# Mutating a minibinder against a RelE/StbE family toxin

The target was a bacterial addiction module toxin of the RelE/StbE family. Its binding site combined a strand surface with neighboring loops, and mixed many basic side chains with hydrophobic patches.

Target sequence: MIYEVRYDELALKQLKKMDRATKELIISYIEKNLVGTENPRLKGKPLVRNLADLWRYRVENYRIIAEINGNEITIFILEVEHRSKIYKKS

Starting minibinder, 67 residues: MRIYEARDENGNPVAVHVQDDDEDDMLDAVVVPEDGSPPDLEEGSYFFPREDLQDLLDNYEDVRRVQ

Predicted structure:
């Protein structure tokens, strides 16, 4: 079974804001590693222990969050974000 | 993977799931509400340097590692 990839609207908006070179880097990663894969989990890590369908992939300083649907044989790209620094609120 | 139980600023119970088994010095975290609500992947998920973990946890109350 080979997986297809679909993009959520949030992920598309995030990609639209990126410069061309960054966007092409991320899309090339997705096309090489996720589109048509038989093992969508191979290159990623689970994002939440009890949500087995939420997976994370990393491309340089960017993180891709995806939902893997084994019934639809589809990887949904939910979010693509640059690394960030955490600030203590208080 | 590490899991911390905590309470958010409104006193609501949450679990902070931290993916920590990568070879680099970056972490992923997701705040999971304990009431069964889905996590907010836009404002409740983080991709950040390992040294910032305590700063993230300091935004929560009654933090206790459970895994």
């Amino acid at each position: 079974m080979i997986y297809e990839v679909r993009y959520d609207e949030l992920a598309l908006k995030q990609l639209k804001k990126m410069d061309r070179a960054t966007k092409e880097l991320i899309i090339s990663y997705i096309e090489k590693n996720l589109v048509g894969t038989e093992n969508p989990r191979l290159k990623g890590k689970p994002l939440v222990r009890n949500l087995a369908d939420l997976w994370r992939y990393r491309v340089e300083n960017y993180r891709i969050i995806a939902e893997i649907n084994g019934n639809e044989i589809t990887i949904f790209i939910l979010e693509v974000e640059h690394r960030s620094k955490i600030y203590k609120k208080s | 993977m590490r899991i911390y139980e905590a309470r958010d600023e409104n006193g609501n119970p949450v679990a902070v799931h931290v993916q920590d088994d990568d070879e680099d010095d970056m972490l992923d975290a997701v705040v999971v509400p304990e009431d069964g609500s889905p996590p907010d992947l836009e404002e409740g998920s983080y991709f950040f340097p390992r040294e910032d973990l305590q700063d993230l946890l300091d935004n929560y109350e009654d933090v206790r590692r459970v895994q």

On the target, the site included the K45–R49 loop, strand residues such as L54, R56, R58 and R63, and the R83–K89 tail. The starting binder met the loop with its N-terminus and strands, and faced the strand arginines with D22, D24 and D28. Its fourth strand and its helix lay against the tail.

All structures here were computed, so every effect on binding is a prediction and not a measurement. Each step mutated the best design so far, called the parent, and was compared with it.

## Step 1: F47Q

Predicted binding was much weaker with F47Q, and the starting design remained the parent. F47, in the binder's fourth strand, had packed against target R58, N61, Y62, R63 and R83, and shared a backbone hydrogen bond with target S84. With glutamine, the binder could not be placed reliably. A flexible amide probably could not replace a broad ring lying among arginine side chains.

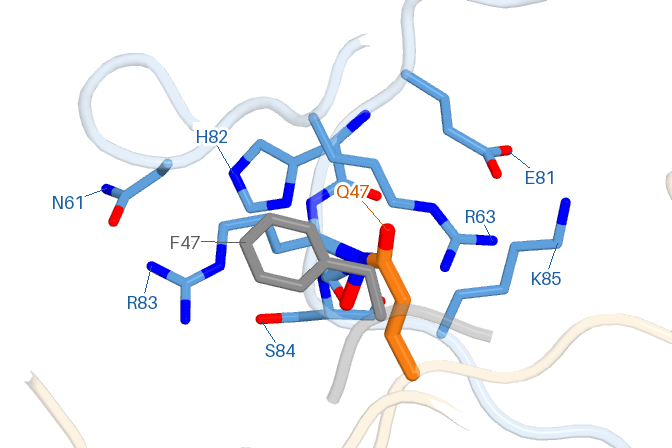
F47Q near target N61, R63, R83 and S84, with the old side chain in gray, the new one in orange and target residues in blue. Throughout, dashed lines are the polar contacts of just the one model drawn; a bond that most other predictions lack is treated as absent in the text.

## Step 2: D55K

D55K left the modelled interaction essentially unchanged and was not kept. In the binder's helix, D55 had only grazed target I86 and K88, whereas lysine rested against both and against Y87. Any benefit from that packing may have been offset by bringing a positive charge to the basic tail.

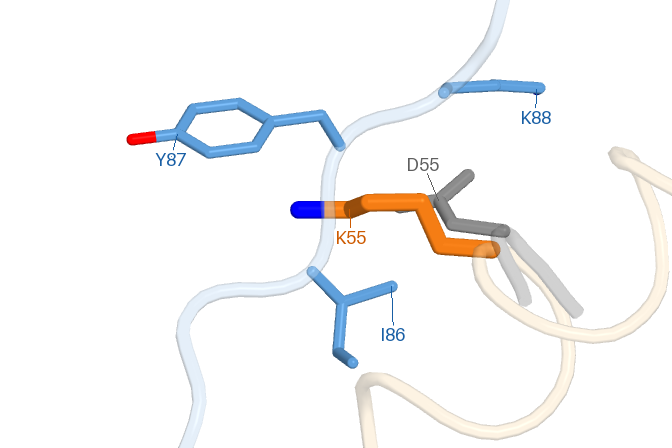
D55K beside target I86, Y87 and K88.

## Step 3: I3Y/F48Y

The I3Y/F48Y pair was expected to reduce affinity greatly and was dropped. Binder I3, in the first strand, had touched target R49, while binder F48, in the fourth, had lain against target I86. The variant gave no dependable complex. Extra bulk at position 3 or a hydroxyl near the target's isoleucine could have been responsible, but the effects were not separated.

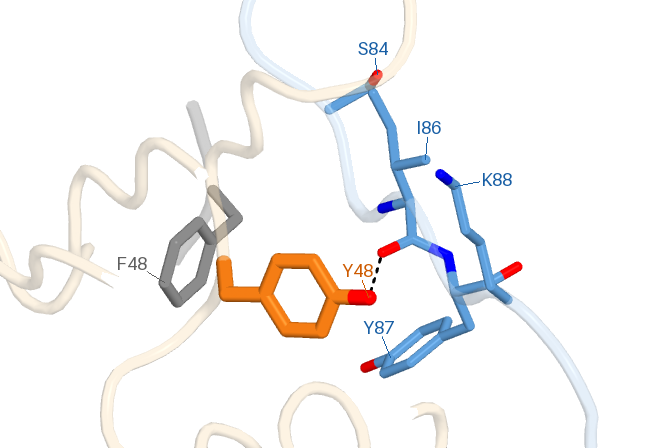
F48Y with target S84, I86, Y87 and K88.

## Step 4: H17D

With H17D the modelled interaction got stronger, and this design became the parent. H17, in the binder's second strand, had contacted target V48 and R49 and hydrogen-bonded to the R49 backbone. Aspartate gave up V48 but kept the R49 contacts and added a salt bridge to that arginine, a plausible source of the gain. Binder Q67 lost its own hold on target R49.

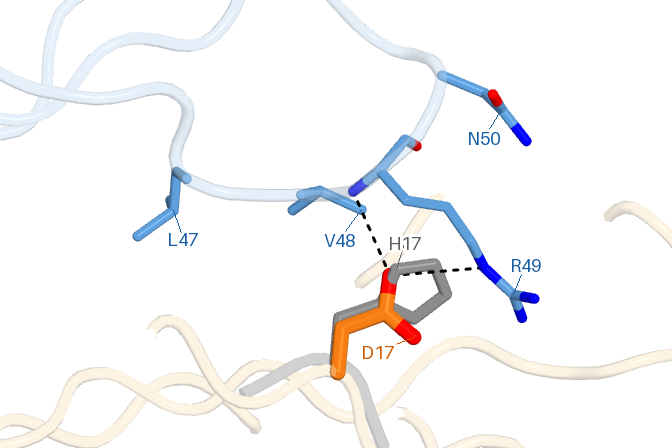
H17D next to target L47, V48, R49 and N50.

## Step 5: D55N/L56I

D55N/L56I was expected to hurt binding, so the parent stayed. Both binder helix residues had packed against target I86 in the parent. Afterward N55 merely brushed target Y87, and I56 had no lasting contact. Binder Y46 also lost its packing on target I86, and binder D52 and N59 lost hydrogen bonds to the tail's backbone. The grip on the tail seemed to loosen, though neither mutation could be blamed alone.

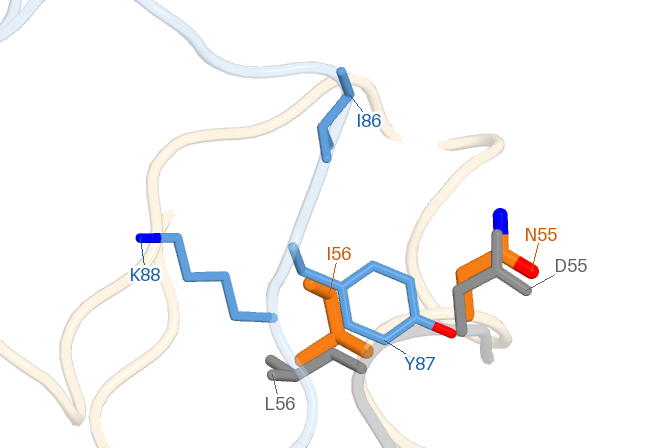
D55N/L56I alongside target I86, Y87 and K88.

## Step 6: I3L/L41I

I3L/L41I made predicted binding far weaker and was discarded. Binder L3 scarcely reached target R49, and binder loop residue 41 moved from target L54 to I65. The whole pose shifted: binder E23 gained a salt bridge to target R58, but binder D22 lost its bridge to target R56, and binder M1 left target V48. Both swaps preserved size and hydrophobicity, suggesting that branching mattered at one or both positions.

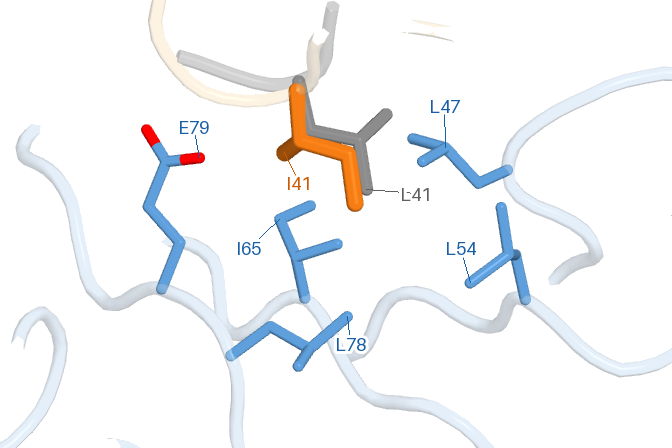
L41I among target L47, L54, I65 and L78.

## Step 7: M1R

A large loss of affinity was predicted for M1R, which was not retained. The binder's N-terminal methionine had rested on target V48 and R49, and with arginine no trustworthy binding pose emerged. The mutation probably spoiled a nonpolar contact while setting like charges side by side.

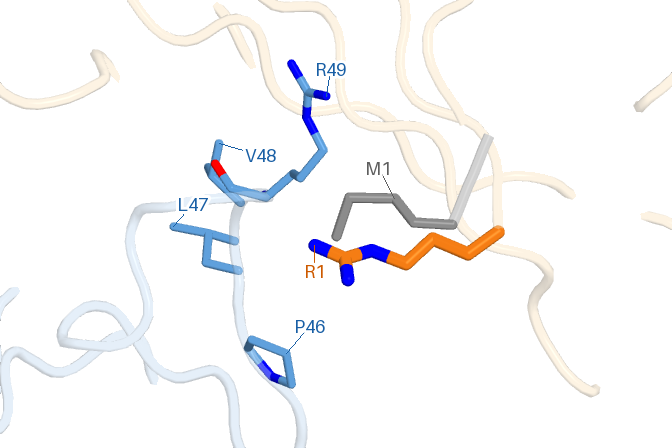
M1R by target P46, L47, V48 and R49.

## Step 8: I3V/D17N

I3V/D17N was expected to enhance affinity, and both mutations passed into the new parent. Binder V3 still touched target R49. Binder N17 gave up the salt bridge and packing with that arginine, but kept the hydrogen bond to its backbone and picked up target V48.

Elsewhere, binder M1 and V32 gained contacts with target L47 and V48 respectively, and the backbone of binder M26 bonded to target R58, while binder P39 left target L51. A closer fit around the target loop may have outweighed the lost charge pair, but the credit belonged to the mutations jointly.

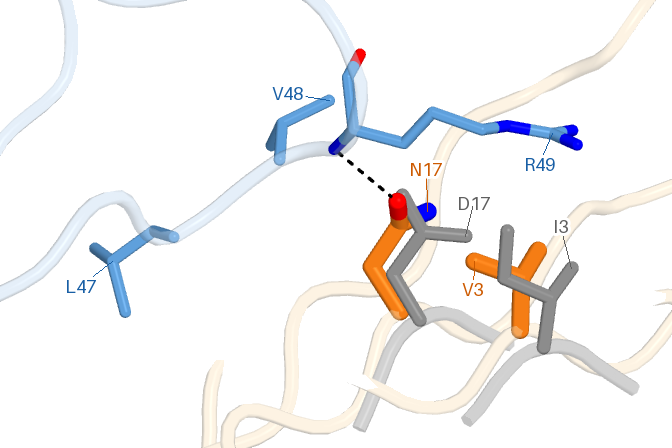
I3V/D17N facing target L47, V48 and R49.

## Step 9: Q19F/F47K

The modelled interaction got much weaker with Q19F/F47K, and the parent was unchanged. Q19, in the binder's second strand, had contacted target K45 and hydrogen-bonded to the backbone of target P46, a bond that a phenylalanine side chain cannot make. Lysine at binder position 47 replaced a ring surrounded by target arginines with a positive charge. Either could explain why the variant had no reliable pose.

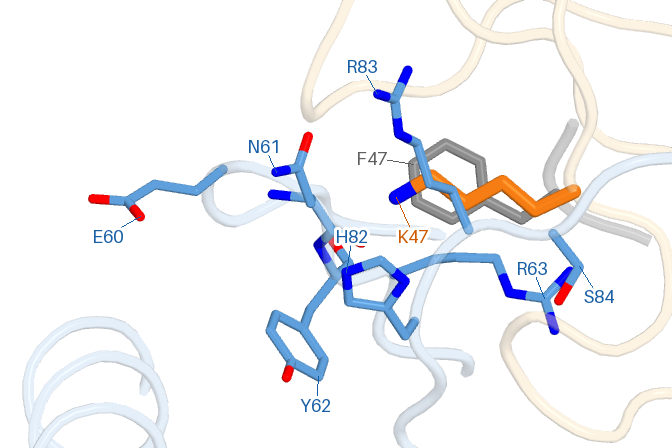
F47K, overlaid on the parent's pose, near target N61, Y62, R63 and R83.

## Step 10: L56Q

L56Q was expected to hurt binding badly and was set aside. The binder's helix leucine had covered target I86, whereas glutamine turned to target K88, touching it and bonding to its backbone. Binder Y46 likewise moved from I86 to K88, and binder F47 lost target N61 and Y62. New contacts from binder F48 and P49 to target Y87 apparently did not compensate, suggesting that nonpolar cover for I86 was worth more.

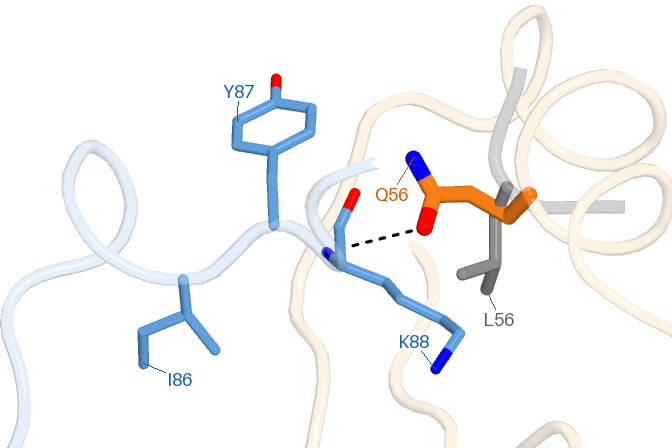
L56Q with target I86, Y87 and K88.

## Step 11: M26L/F47L

For M26L/F47L, predicted binding was far weaker, and neither mutation was kept. In the binder's third strand, residue 26 retained its backbone bond to target R58 but lost target R83. Leucine at binder position 47 held on to target R63, R83 and S84, yet no longer reached R58, N61 or Y62. Binder D52 and D55 also lost contacts with target I86. The leucines probably filled this region less completely, although their shares of the loss were unknown.

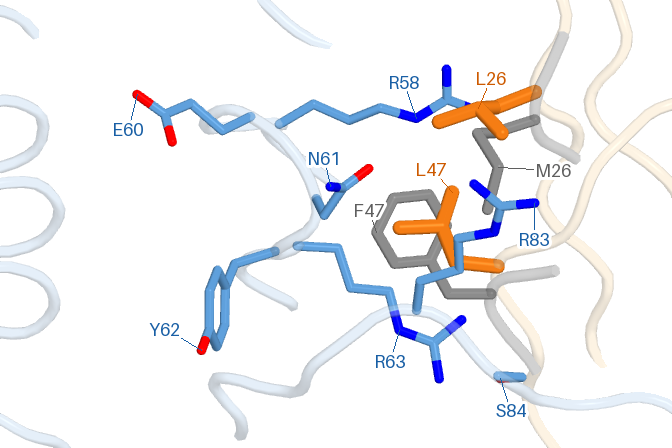
M26L/F47L amid target R58, N61, Y62, R63 and R83.

## Step 12: D58E

D58E was expected to help binding and was carried forward. Like the aspartate before it, this binder helix glutamate packed against target K88 and formed a salt bridge with it. The longer side chain may have allowed better geometry, but the unchanged contacts did not explain the gain.

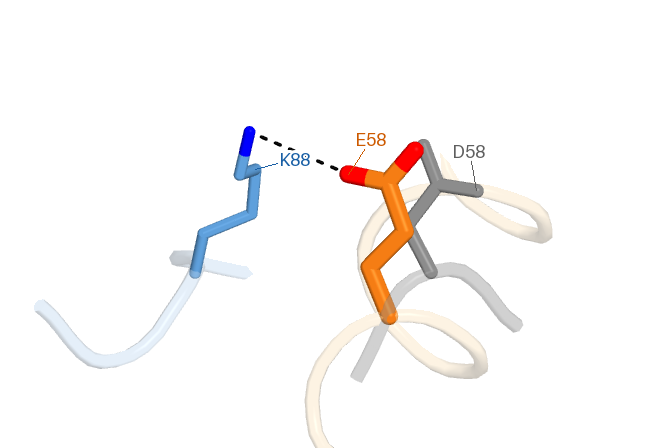
D58E beside target K88.

## Step 13: V3E/L41V

V3E/L41V sharply reduced predicted affinity and was dropped. Binder V3 had touched target R49, and in this parent binder L41 sat against target L54, I65 and L78. The variant's placement was too uncertain to assign contacts. Valine may have been too short for that hydrophobic patch, or glutamate may have fitted poorly at position 3 despite the nearby arginine.

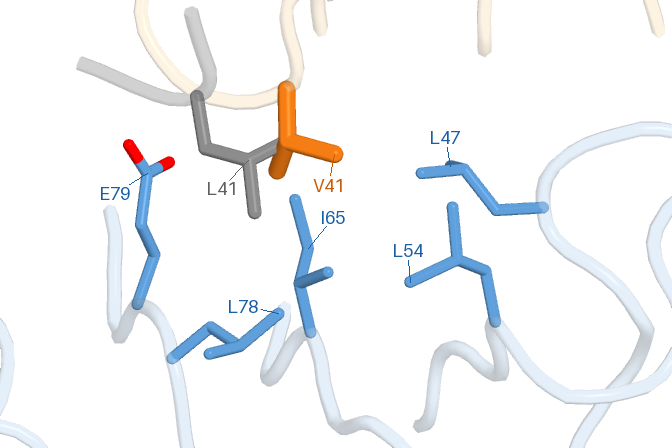
L41V near target L47, L54, I65 and L78.

## Step 14: F47Y

F47Y made the modelled interaction much weaker, so the parent kept phenylalanine. Tyrosine preserved packing with target R58, Y62, R63 and R83 and the backbone bond to S84. It lost target N61, and binder L41 lost target I65. These modest changes hardly accounted for so large an effect; perhaps the hydroxyl was difficult to accommodate.

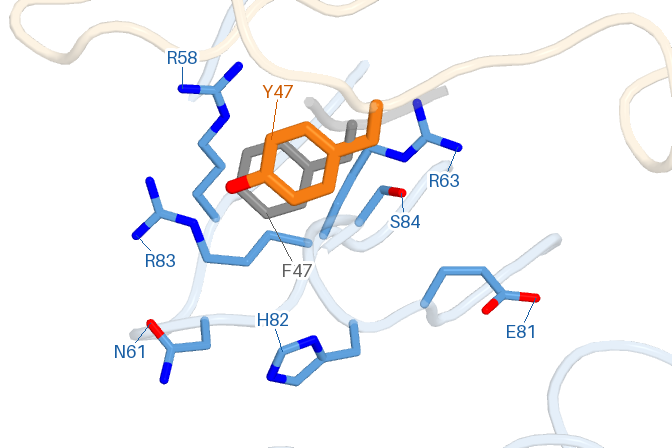
F47Y among target R58, N61, R63, R83 and S84.

## Step 15: F47M

Predicted binding was far weaker for F47M, which was also discarded. Methionine touched only target R63 and R83, and the backbone bond to S84 disappeared. Farther away, binder L41 lost target I65 and L78, and binder S45 lost its hydrogen bond to target E79. Hydrophobicity alone seemed insufficient at a position that suited a flat, unsubstituted ring.

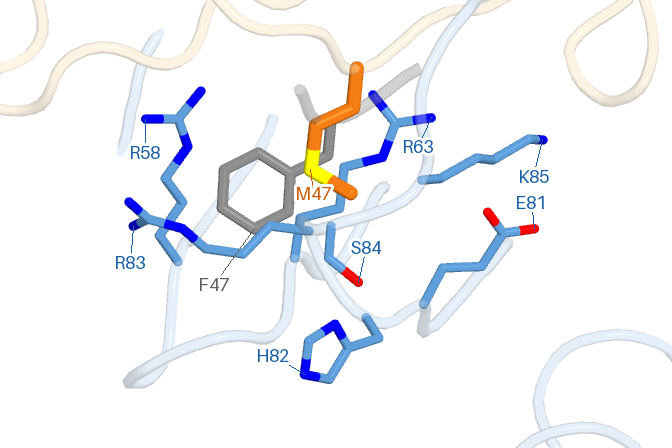
F47M with target R58, R63, R83 and S84.

## Step 16: D22G

D22G was expected to reduce affinity substantially and was not adopted. The binder's loop aspartate had formed salt bridges with target R56 and R58, while glycine made no persistent contact. Binder M1, N17 and D21 also lost contacts along the target's K45–R49 loop, although binder P39 and E42 gained others. Loss of the charge pairing, perhaps with greater loop flexibility, was the likely cause.

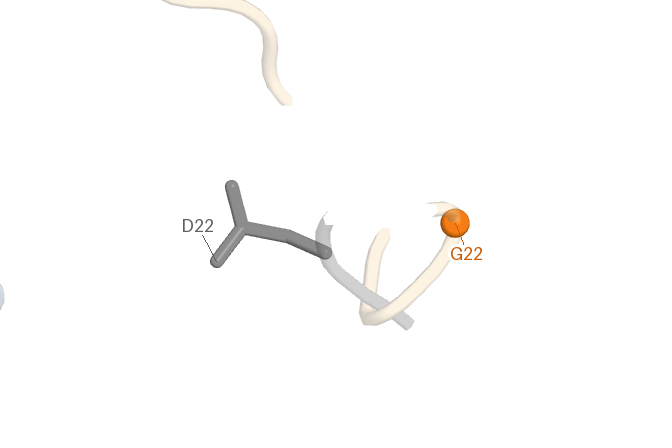
D22G, with the parent binder overlaid on the variant's pose and no target residue near enough to draw.

## Step 17: D28I

With D28I the modelled interaction got far weaker, and the parent stood. D28, in the binder's third strand, had packed against target L47 and R56 and formed salt bridges with R56, R58 and R63. The isoleucine variant yielded no credible complex, probably because it left these clustered arginines without a central countercharge.

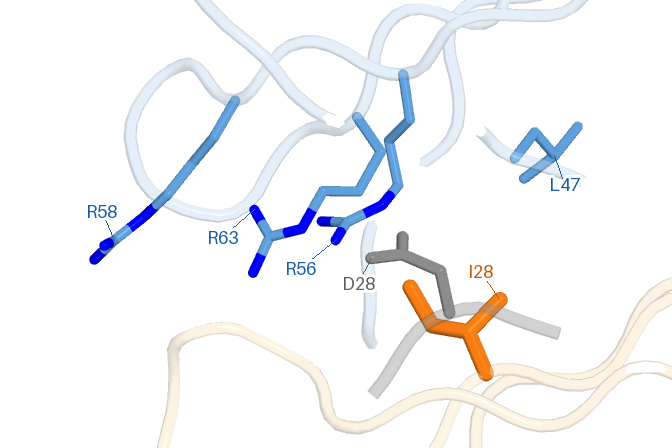
D28I facing target L47, R56, R58 and R63.

## The resulting design: I3V/H17N/D58E

The best design came from step 12, and its predicted binding was much stronger than that of the start, with a confidently modelled interface. It carried I3V/H17N/D58E, position 17 having reached asparagine by way of aspartate.

Final sequence: MRVYEARDENGNPVAVNVQDDDEDDMLDAVVVPEDGSPPDLEEGSYFFPREDLQDLLENYEDVRRVQ

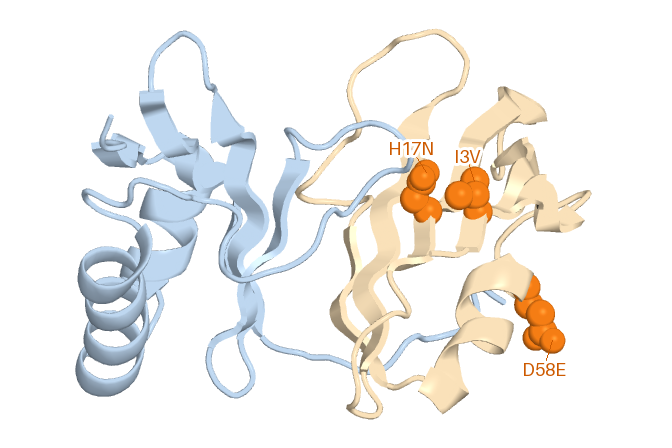
The whole final complex, with the target in pale blue, the binder in pale orange and the side chains changed by I3V/H17N/D58E as orange spheres.

## What this target wants from a binder

The predictions favored acidic side chains opposite the target's basic residues. Binder D22 and D28 engaged the strand arginines, and replacing either alone was very costly. Opposite target K88, glutamate at binder position 58 was preferred to aspartate.

They also favored closely fitted nonpolar contacts. Binder position 47 called for phenylalanine, as glutamine, methionine and even tyrosine each fared far worse. Leucine at binder position 56 suited target I86, and methionine at position 1 suited the loop around target V48. Leucine looked preferable at binder position 41, against target L54, I65 and L78, although it was only changed alongside position 3.

Near target R49, the preferred binder combination was a compact valine at position 3 and an asparagine at position 17 that bonded to the target backbone. The predictions argued against removing the central acids, placing arginine at the binder's N-terminus, making position 56 polar, or assuming that a chemically similar residue would fit equally well.